# Editing an antibody Fv against a LytTR family regulator

The target was a LytTR family transcriptional regulator from Eubacteriales, and the sequence used may represent just one domain of it. The site lay mostly toward the C-terminal end, where a strand, neighboring loops and helices presented hydrophobic side chains among basic ones. The binder was an antibody Fv with two chains, VH and VL. Every structure and binding outcome here was computed from modeled complexes, and none was measured.

Target sequence: MQVEVKIDENVKDPKIIIVADKMTDEIGALVQSLSASYPKVIAGFSGDEVRLLEESEIVRIYAANQKVYAQTAKREYILRPRLYELEERLNKRLFVRISNSEIINLKKIVRLDLSMSGTICVELNNHTTAYVSRRYVTKIKQALGI

Starting design: VH: QVQLQQPGTDLVKPGASVKLSCKASGYGIKFLTMHWVKQRPGQGLEWIGNIFLVLGDTNQNEKFKNKATLTVDKSSSTAYMHLSSLTSEDSAVYYCAIRSGKLEYWGQGTTLTVSS VL: DIVMTQSQKFMSTSVGDRVSVTCKASQNVNKYVAWYQQKPGQSPKALIYSASNRYSGVPDRFTGSGSGTDFTLTISDVQSEDLTEYFCEQYYDEPYTFGGGTKLEIK

Predicted structure:
């Protein structure tokens, strides 16, 4: 793999561009390693695209069909870390696990409904609804200070 | 039943600052997001931003990021909007509203007049 | 920013008529459109959410329809108290934005 650095006085923020004929496990591992060096970002995969997602743009993360997904305001990406690894890595002031299969961003909550016995219904700013499983109700209440 | 109480009027001088209040009452109000909306005479409604009352987290219209600061007193469920460097363009009615897909409540609005 | 356009600023109607107020979004906002009524000197009153759902207490004569970019508020059997101003709002993406308003007047 060749590495080239181009200095352009008109560039406001540095960027990394990986040019290849196809996505490979080696390229995925490289992106994951870059993501680990910048802990506020997580590599997200969508078909042919790879993006470094900032924590602030992630609305929720969930596991389904042996894959882990991140939802942003308008799009969904596959993440390579497992849910428990993301729970340990993500900023705990921003993210809370709400079930065996789901983590949400506390900054993206627009409404809570506590009227249901044994659960909490959470509305997120991307118009999705999440349900806190019974085992996690105490955990989210502590995270919200309620 | 949700109720939103706003002062009716406020008169301020150009260059000053003002802090507009919205007192929310009702069961579960702190678990809702409050929005602030501006309406100038003869102009439509402008969304200023919102605040999630239990956490104090805000999202703001970029147009107002240097004009308005949204805060909340979590214990009383009283939200505040601080407006700075007031000009005649800031003369408007300012509403607070609790909005979701199923719930909508509006305050009566505070009429702010910026006059020398 | 998503622009919400209400092309007719004024519409003339009579009590008992059927009138439709239109609103066009500059991009796809799915179903995340609300409709408001505002009488002079009063705060807005929410009529419709999610393009077609009436809020509790809103008369059946108010009907919302549309999705994507084109939205309509229809008032059947117009009453005298309906002769006021109506706004659409998209809440699909921030900043949330409102239409410029349509005022219904007596013919």
């Amino acid at each position: 793999m060749q590495v080239e650095v181009k200095i352009d006085e008109n560039v406001k923020d540095p960027k990394i561009i990986i040019v290849a004929d196809k996505m490979t496990d080696e390229i995925g591992a490289l992106v994951q390693s870059l993501s680990a060096s910048y802990p506020k970002v997580i590599a997200g995969f969508s078909g042919d695209e790879v993006r470094l997602l900032e924590e602030s743009e992630i609305v929720r993360i969930y596991a389904a069909n042996q894959k882990v997904y991140a939802q942003t305001a308008k799009r969904e990406y596959i993440l390579r870390p497992r849910l428990y690894e993301l729970e340990e890595r993500l900023n705990k002031r921003l993210f809370v696990r709400i079930s065996n299969s789901e983590i949400i961003n506390l900054k993206k909550i627009v409404r809570l409904d506590l009227s249901m016995s044994g659960t909490i219904c959470v509305e997120l700013n991307n118009h999705t609804t999440a349900y806190v499983s019974r085992r996690y109700v105490t955990k989210i209440k502590q995270a919200l200070g309620i | 039943q949700v109720q939103l109480q706003q002062p009716g009027t406020d008169l301020v001088k150009p260059g000053a600052s003002v802090k507009l209040s919205c007192k929310a009452s009702g069961y579960g109000i702190k678990f809702l997001t409050m929005h602030w909306v501006k309406q100038r005479p003869g102009q439509g409604l402008e969304w200023i931003g919102n605040i999630f009352l239990v956490l104090g987290d805000t999202n703001q219209n970029e147009k107002f990021k240097n004009k308005a600061t949204l805060t909340v007193d979590k214990s009383s469920s009283t939200a505040y909007m601080h407006l700075s460097s007031l000009t005649s363009e800031d003369s408007a009615v300012y509403y607070c509203a609790i909005r979701s897909g199923k719930l909508e409540y509006w305050g009566q609005g505070t009429t702010l007049t910026v006059s020398s | 920013d998503i622009v919400m356009t209400q092309s007719q600023k004024f519409m003339s109607t009579s009590v008992g008529d059927r009138v439709s107020v239109t609103c066009k979004a500059s991009q796809n906002v799915n179903k995340y459109v609300a409709w408001y009524q505002q009488k002079p000197g009063q705060s807005p009153k929410a009529l419709i959410y999610s393009a077609s759902n009436r809020y509790s207490g809103v008369p059946d004569r108010f009907t919302g329809s549309g999705s994507g970019t084109d939205f309509t508020l229809t008032i059947s059997d117009v009453q005298s108290e309906d002769l006021t101003e109506y706004f659409c709002e998209q809440y699909y993406d921030e900043p949330y934005t409102f239409g410029g308003g349509t005022k219904l007047e007596i013919k």

Residues were numbered sequentially along each chain, without an antibody numbering scheme.

In the starting model, CDR-H1 ran along the target strand, with VH F31 and T33 making backbone hydrogen bonds to target L112 and V110. From CDR-H2, VH F52 and L55 met hydrophobic side chains, while VH D57 formed a salt bridge with target K107. VL Y32, Y91 and Y92 gathered around target H127, and VL D93 paired with target K74.

Each mutant was built from the best design so far, called the reference, and compared with it. The starting design was the first reference.

## 1. VH L32N and M34L

With VH L32N and M34L together, predicted affinity increased greatly. VH L32, in CDR-H1, had rested against target R111, and asparagine kept that contact. A small polar amide may be a better neighbor for a charged arginine than leucine is. VH position 34 had no lasting contact with the target as methionine or leucine, so any effect there was probably indirect, perhaps through support of the loop.

VH F52 also picked up a contact with target R111. The gain could not be assigned to either edit alone, and both were carried into the new reference.

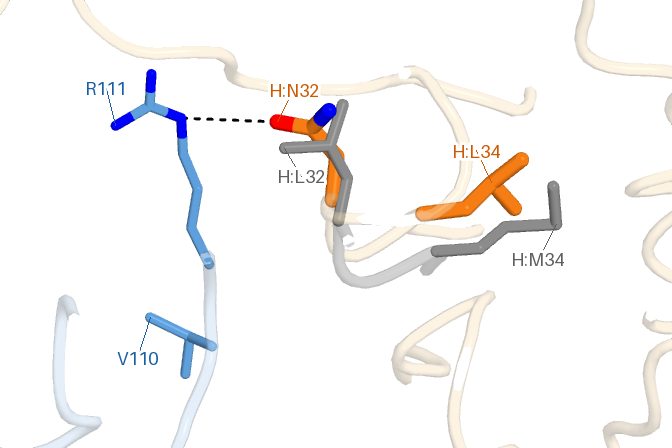
VH L32N and M34L are shown near target V110 and R111, with old side chains in gray, new ones in orange and target residues in blue. Only one of the repeated predictions is pictured each time, with dashes for its possible hydrogen bonds; the description keeps to bonds found in a majority of the models.

## 2. VH V54L

VH V54L was predicted to strengthen binding. Valine at this CDR-H2 position had only grazed target I146, whereas leucine settled against both I146 and L144. Its extra carbon gives it a longer reach, which probably let it cover more of the hydrophobic surface at the target's C terminus.

The contact between VH F52 and target R111 disappeared again, but the mutant still came out ahead and became the reference.

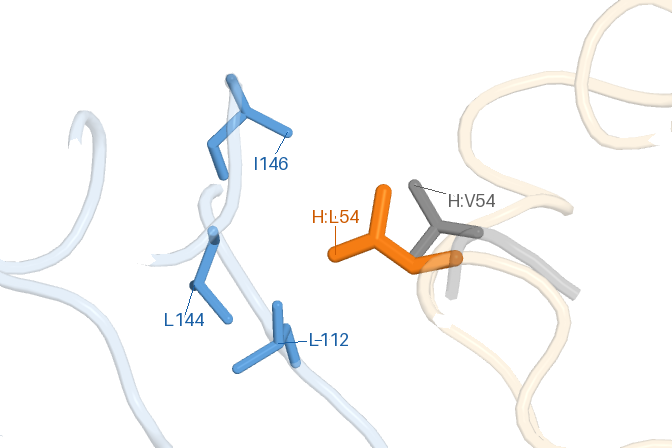
VH V54L is shown with target L112, L144 and I146.

## 3. VH N32H and S100L

Combining VH N32H with S100L reduced predicted binding. Histidine lay against target R111, as asparagine had. In CDR-H3, VH S100 had brushed the same arginine, and the leucine replacing it found no consistent partner.

Both edits added bulk near a charged side chain without adding a contact, and the leucine may have left hydrophobic surface exposed. Their separate costs were unknown, and neither was kept.

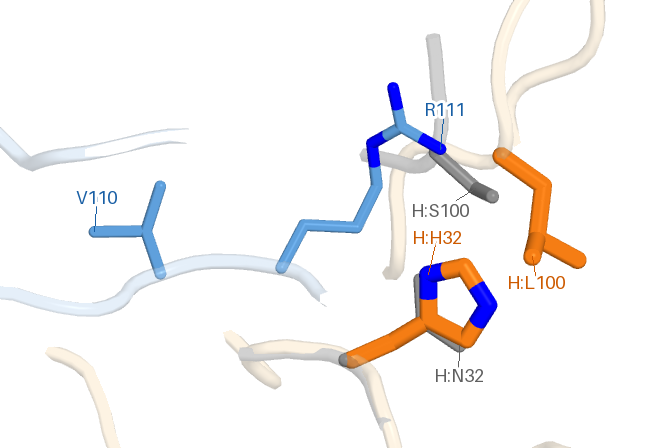
VH N32H and S100L are shown alongside target V110 and R111.

## 4. VH T33F and VL Y32S

Predicted affinity decreased sharply with VH T33F and VL Y32S. The mutant could not be placed reliably on the target, so only the old contacts offered clues.

VH T33 had engaged target V110 through a backbone-to-backbone hydrogen bond, a side-chain hydrogen bond to its backbone, and close packing. Phenylalanine has no hydroxyl, and its ring may be too large for a position so near the strand. Meanwhile, serine removed the CDR-L1 ring that had leaned on target H127. Either change could have been damaging, and the reference stood.

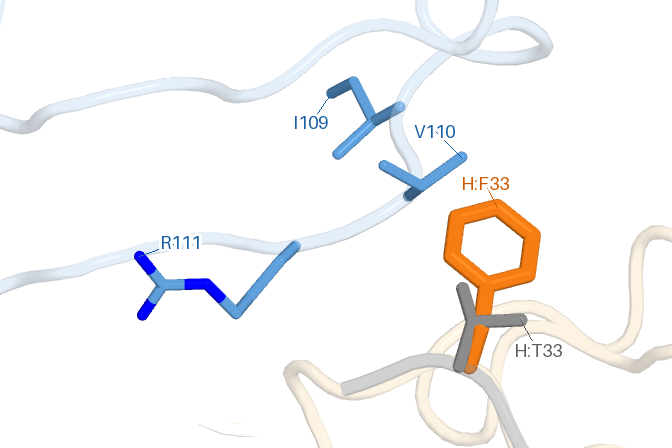
VH T33F is shown with target I109, V110 and R111, with the mutant laid onto the earlier design's pose.

## 5. VH K30Q, VH D57S and VL E94T

Predicted binding improved with VH K30Q, VH D57S and VL E94T. VH D57 had packed against target K107 and formed a salt bridge with it, while serine kept only a glancing contact. VH position 30 and VL position 94 stayed clear of steady target contact before and after. Nearby in CDR-H2, VH L55 gained a contact with target L106.

Exposed salt bridges often contribute little, because both charges must give up favorable interactions with water. The new hydrophobic contact may have more than compensated for this one, although no edit was tested alone. All three entered the reference.

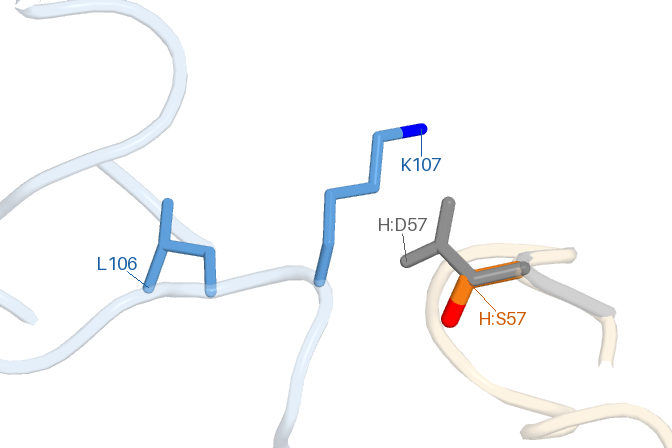
VH D57S is shown beside target L106 and K107.

## 6. VH N32R and VL Y32H

The pairing of VH N32R and VL Y32H was predicted to weaken binding. In the current reference, VH N32 made only light contact with target V110 and R111. Arginine still skimmed V110 but no longer reached R111, which would be consistent with repulsion between the two positive charges.

On VL, histidine preserved the contact with target H127, though its smaller, more polar ring may have packed less well than tyrosine. The cause remained unresolved, and both edits were dropped.

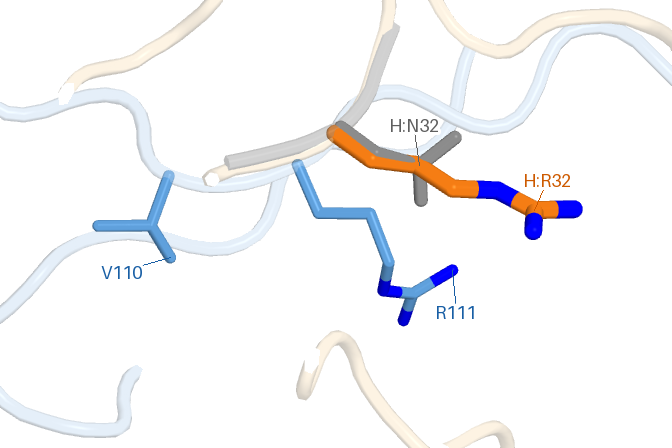
VH N32R is shown next to target V110 and R111.

## 7. VH F52N

On its own, VH F52N decreased predicted affinity. The phenylalanine ring in CDR-H2 had spread across target I109, V110 and L112. Asparagine exchanged that packing for a hydrogen bond to the backbone of I109, and VH L55 lost touch with target L106.

The new hydrogen bond apparently could not make up for the hydrophobic surface left uncovered. The reference retained its phenylalanine.

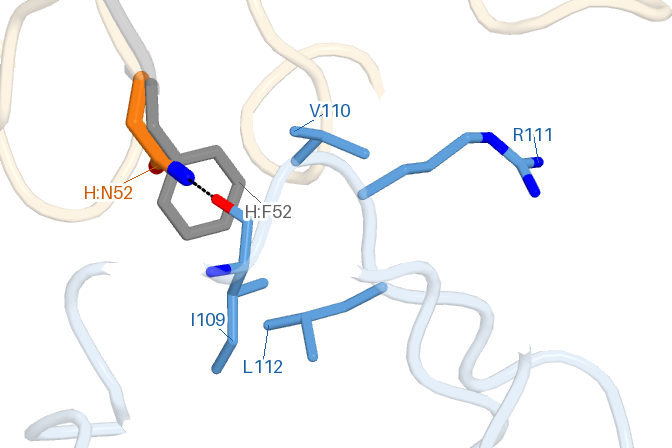
VH F52N is shown with target I109, V110, R111 and L112.

## 8. VH F52G

VH F52G was predicted to weaken binding severely. Glycine, having no side chain, lost the packing against target I109, V110 and L112 and offered no hydrogen bond in exchange. It probably left a gap in the interface and may also have loosened CDR-H2.

The loss was larger than with asparagine, suggesting that a partial substitute for the ring was worth more than none. This edit was also discarded.

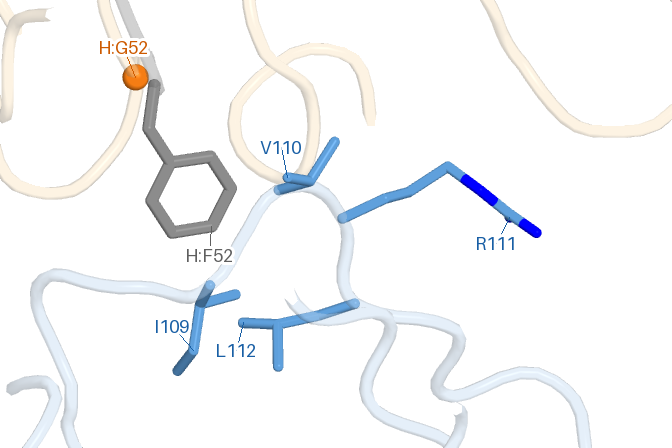
VH F52G is shown with target I109, V110, R111 and L112.

## 9. VH N32W and T33V

A large decrease in predicted affinity followed VH N32W and T33V. Tryptophan pressed against target R111, which asparagine had only brushed. Valine kept the backbone-to-backbone hydrogen bond and the packing with target V110, but the side-chain hydrogen bond was gone. VH F52 lost its contact with V110 as well.

Valine is nearly the shape of threonine, with a methyl in place of the hydroxyl, so the result hinted that this hydroxyl mattered. The bulky tryptophan could equally have disturbed the fit, however. Neither edit went forward.

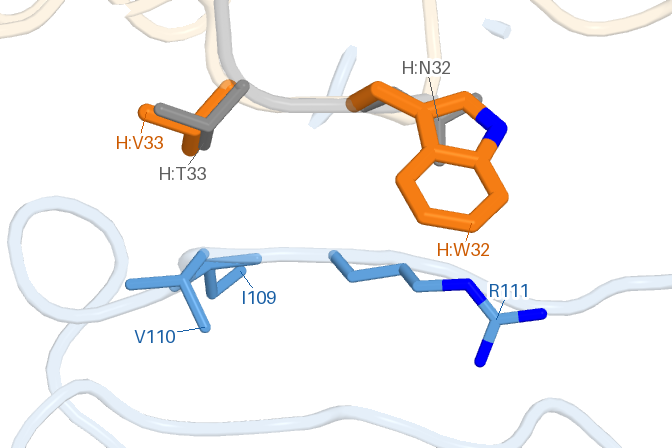
VH T33V and N32W are shown near target I109, V110 and R111.

## 10. VH N32S, T33V and L54Y

With VH N32S, T33V and L54Y, predicted binding was greatly reduced. No dependable arrangement of the complex emerged, leaving the new contacts unknown.

Serine shortened a side chain that had lightly touched target V110 and R111, and valine again removed the hydroxyl at VH position 33. Tyrosine put a larger, partly polar group where leucine had fitted against target L144 and I146. Every mutant lacking VH T33 had fared very poorly, but each carried other edits, so the case for threonine remained circumstantial. The reference stayed as it was.

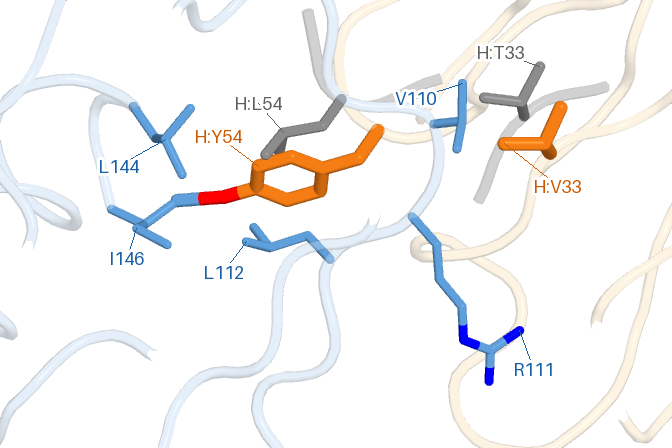
VH L54Y and T33V are shown with target V110, R111, L112, L144 and I146.

## 11. VL Y32F

VL Y32F left predicted binding essentially unchanged. Phenylalanine lay against target H127 just as tyrosine had. Since the two differ only by a hydroxyl, that group seemed dispensable here, and the contact probably depended on the ring. With no clear gain, the reference kept tyrosine.

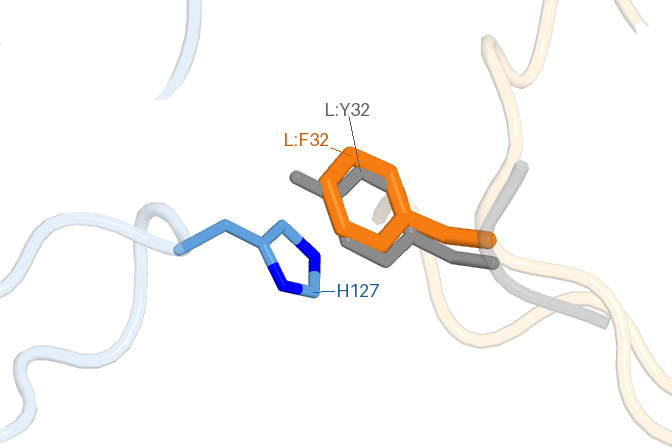
VL Y32F is shown beside target H127.

## 12. VH R99K and S100G

Predicted affinity stayed about level with VH R99K and S100G. Both original CDR-H3 residues had made only faint contact with target R111, and neither replacement touched the target consistently.

CDR-H3 often dominates antibody interfaces, but these positions appeared peripheral. Keeping the positive charge at one and removing a small side chain at the other made little difference, and the edits were not adopted.

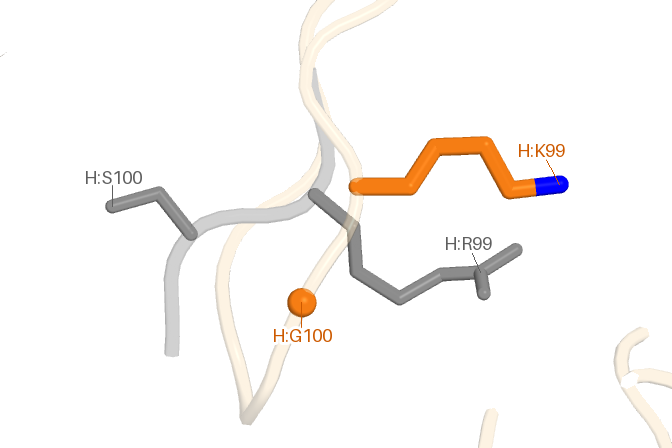
VH S100G and R99K are shown with the old binder laid onto the new pose and no target residue close enough to be drawn.

## 13. VL Y91F

For VL Y91F, predicted binding was much the same as for the reference. This CDR-L3 residue packed against target H127 and hydrogen-bonded to it through its own backbone. Phenylalanine preserved both interactions, as neither appeared to need the tyrosine hydroxyl. The edit offered no clear advantage and was left out.

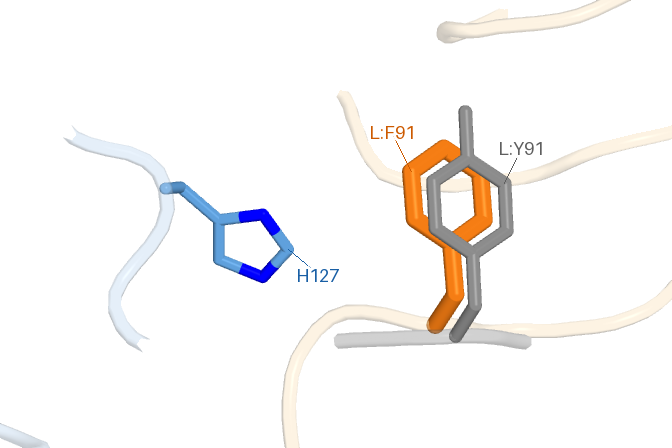
VL Y91F is shown beside target H127.

## 14. VH F31Y, F52I and R99Q

Together, VH F31Y, F52I and R99Q were predicted to weaken binding greatly. The modeled complex was too uncertain for its contacts to be read.

VH F31 had nestled against target L112, L114 and I146, where an added hydroxyl might have been crowded or left without a partner. Isoleucine replaced the broad ring that VH F52 had laid over target I109, V110 and L112. Glutamine removed the charge from VH position 99, which had hardly touched target R111. The aromatic positions were the likelier sources of the loss, though neither edit was isolated. The mutant was set aside.

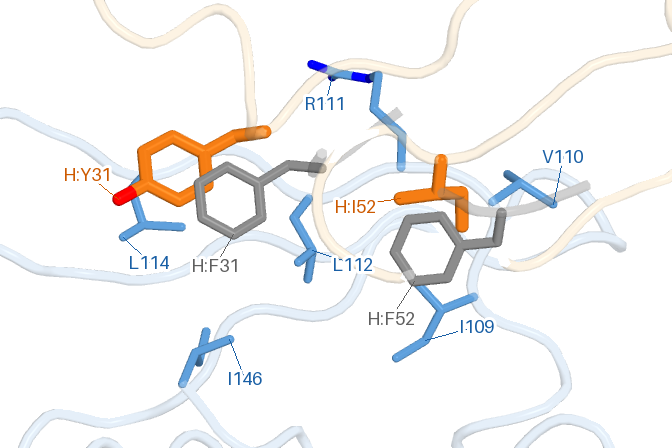
VH F31Y and F52I are shown with target I109, V110, R111, L112, L114 and I146.

## 15. VH F52L and VL Y92S

VH F52L with VL Y92S decreased predicted affinity. Leucine held on to target I109 but did not reach V110 or L112. Other contacts fell away too, as VH F31 lost target I146 and VH L55 lost target L106. On VL, serine preserved the backbone hydrogen bond to target H127.

The visible losses all lay on VH, suggesting that a hydrophobic side chain at position 52 also needed the breadth of a ring. A cost from VL Y92S could not be excluded, and neither edit was retained.

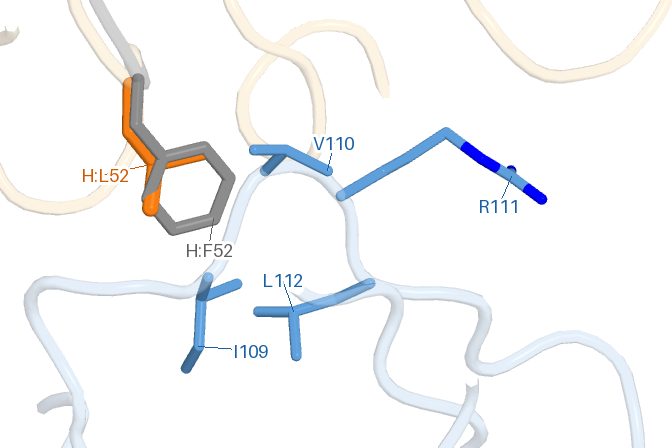
VH F52L is shown with target I109, V110, R111 and L112.

## 16. VH F31I, VH R99S and VL Y32H

Predicted binding was sharply reduced by VH F31I, VH R99S and VL Y32H in combination. The model gave no trustworthy placement for this Fv.

Isoleucine is smaller than phenylalanine and branches near the backbone, so it may have failed to span target L112, L114 and I146. Serine replaced an arginine that had only grazed target R111, and histidine again altered the ring facing target H127. The blame could not be divided among them, and the reference was unchanged.

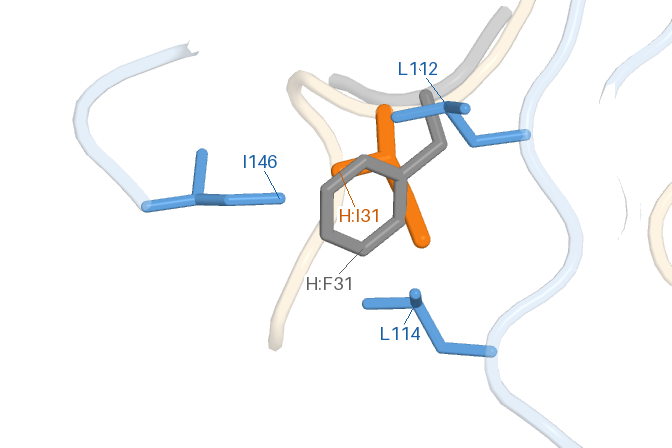
VH F31I is shown with target L112, L114 and I146.

## The best design and what the target favors

The best design overall was mutant 5, which carried VH K30Q, L32N, M34L, V54L and D57S, along with VL E94T. Its predicted affinity was far higher than that of the starting design, and its interface was modeled with confidence.

Final design: VH: QVQLQQPGTDLVKPGASVKLSCKASGYGIQFNTLHWVKQRPGQGLEWIGNIFLLLGSTNQNEKFKNKATLTVDKSSSTAYMHLSSLTSEDSAVYYCAIRSGKLEYWGQGTTLTVSS VL: DIVMTQSQKFMSTSVGDRVSVTCKASQNVNKYVAWYQQKPGQSPKALIYSASNRYSGVPDRFTGSGSGTDFTLTISDVQSEDLTEYFCEQYYDTPYTFGGGTKLEIK

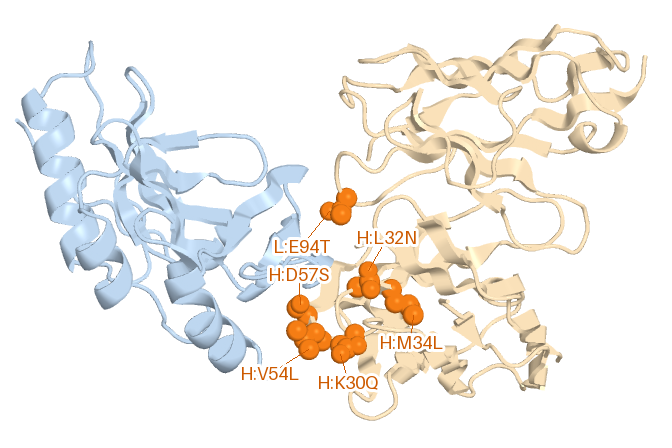
The whole final complex is shown with the target in pale blue, the binder in pale orange and the side chains that differ from the start as orange spheres.

The predictions favored a binder that hydrogen-bonded along the target strand and covered the hydrophobic surface beside it. VH F31 and T33 supplied the backbone bonds to target L112 and V110, with phenylalanine contributing a nonpolar ring and threonine a compact side chain with a hydroxyl. Both looked worth preserving, although they were only ever changed alongside other residues. The clearest evidence supported a broad aromatic ring at VH position 52, over target I109, V110 and L112, and leucine over valine at VH position 54, against target L144 and I146. VH L55 extended that coverage to target L106.

Around target H127, tyrosine and phenylalanine served about equally at VL positions 32 and 91, while VL positions 91 and 92 provided backbone hydrogen bonds. The salt bridge from VL D93 to target K74 persisted but was never tested, and the one to target K107 proved dispensable in the combination tried.

Near target R111, the predictions leaned toward a small, neutral, polar residue such as asparagine at VH position 32, since mutants with bulky or positive residues there lost ground. Above all, they argued against shrinking VH F52, replacing VH F31 or T33, or giving up hydrophobic packing for a lone polar contact.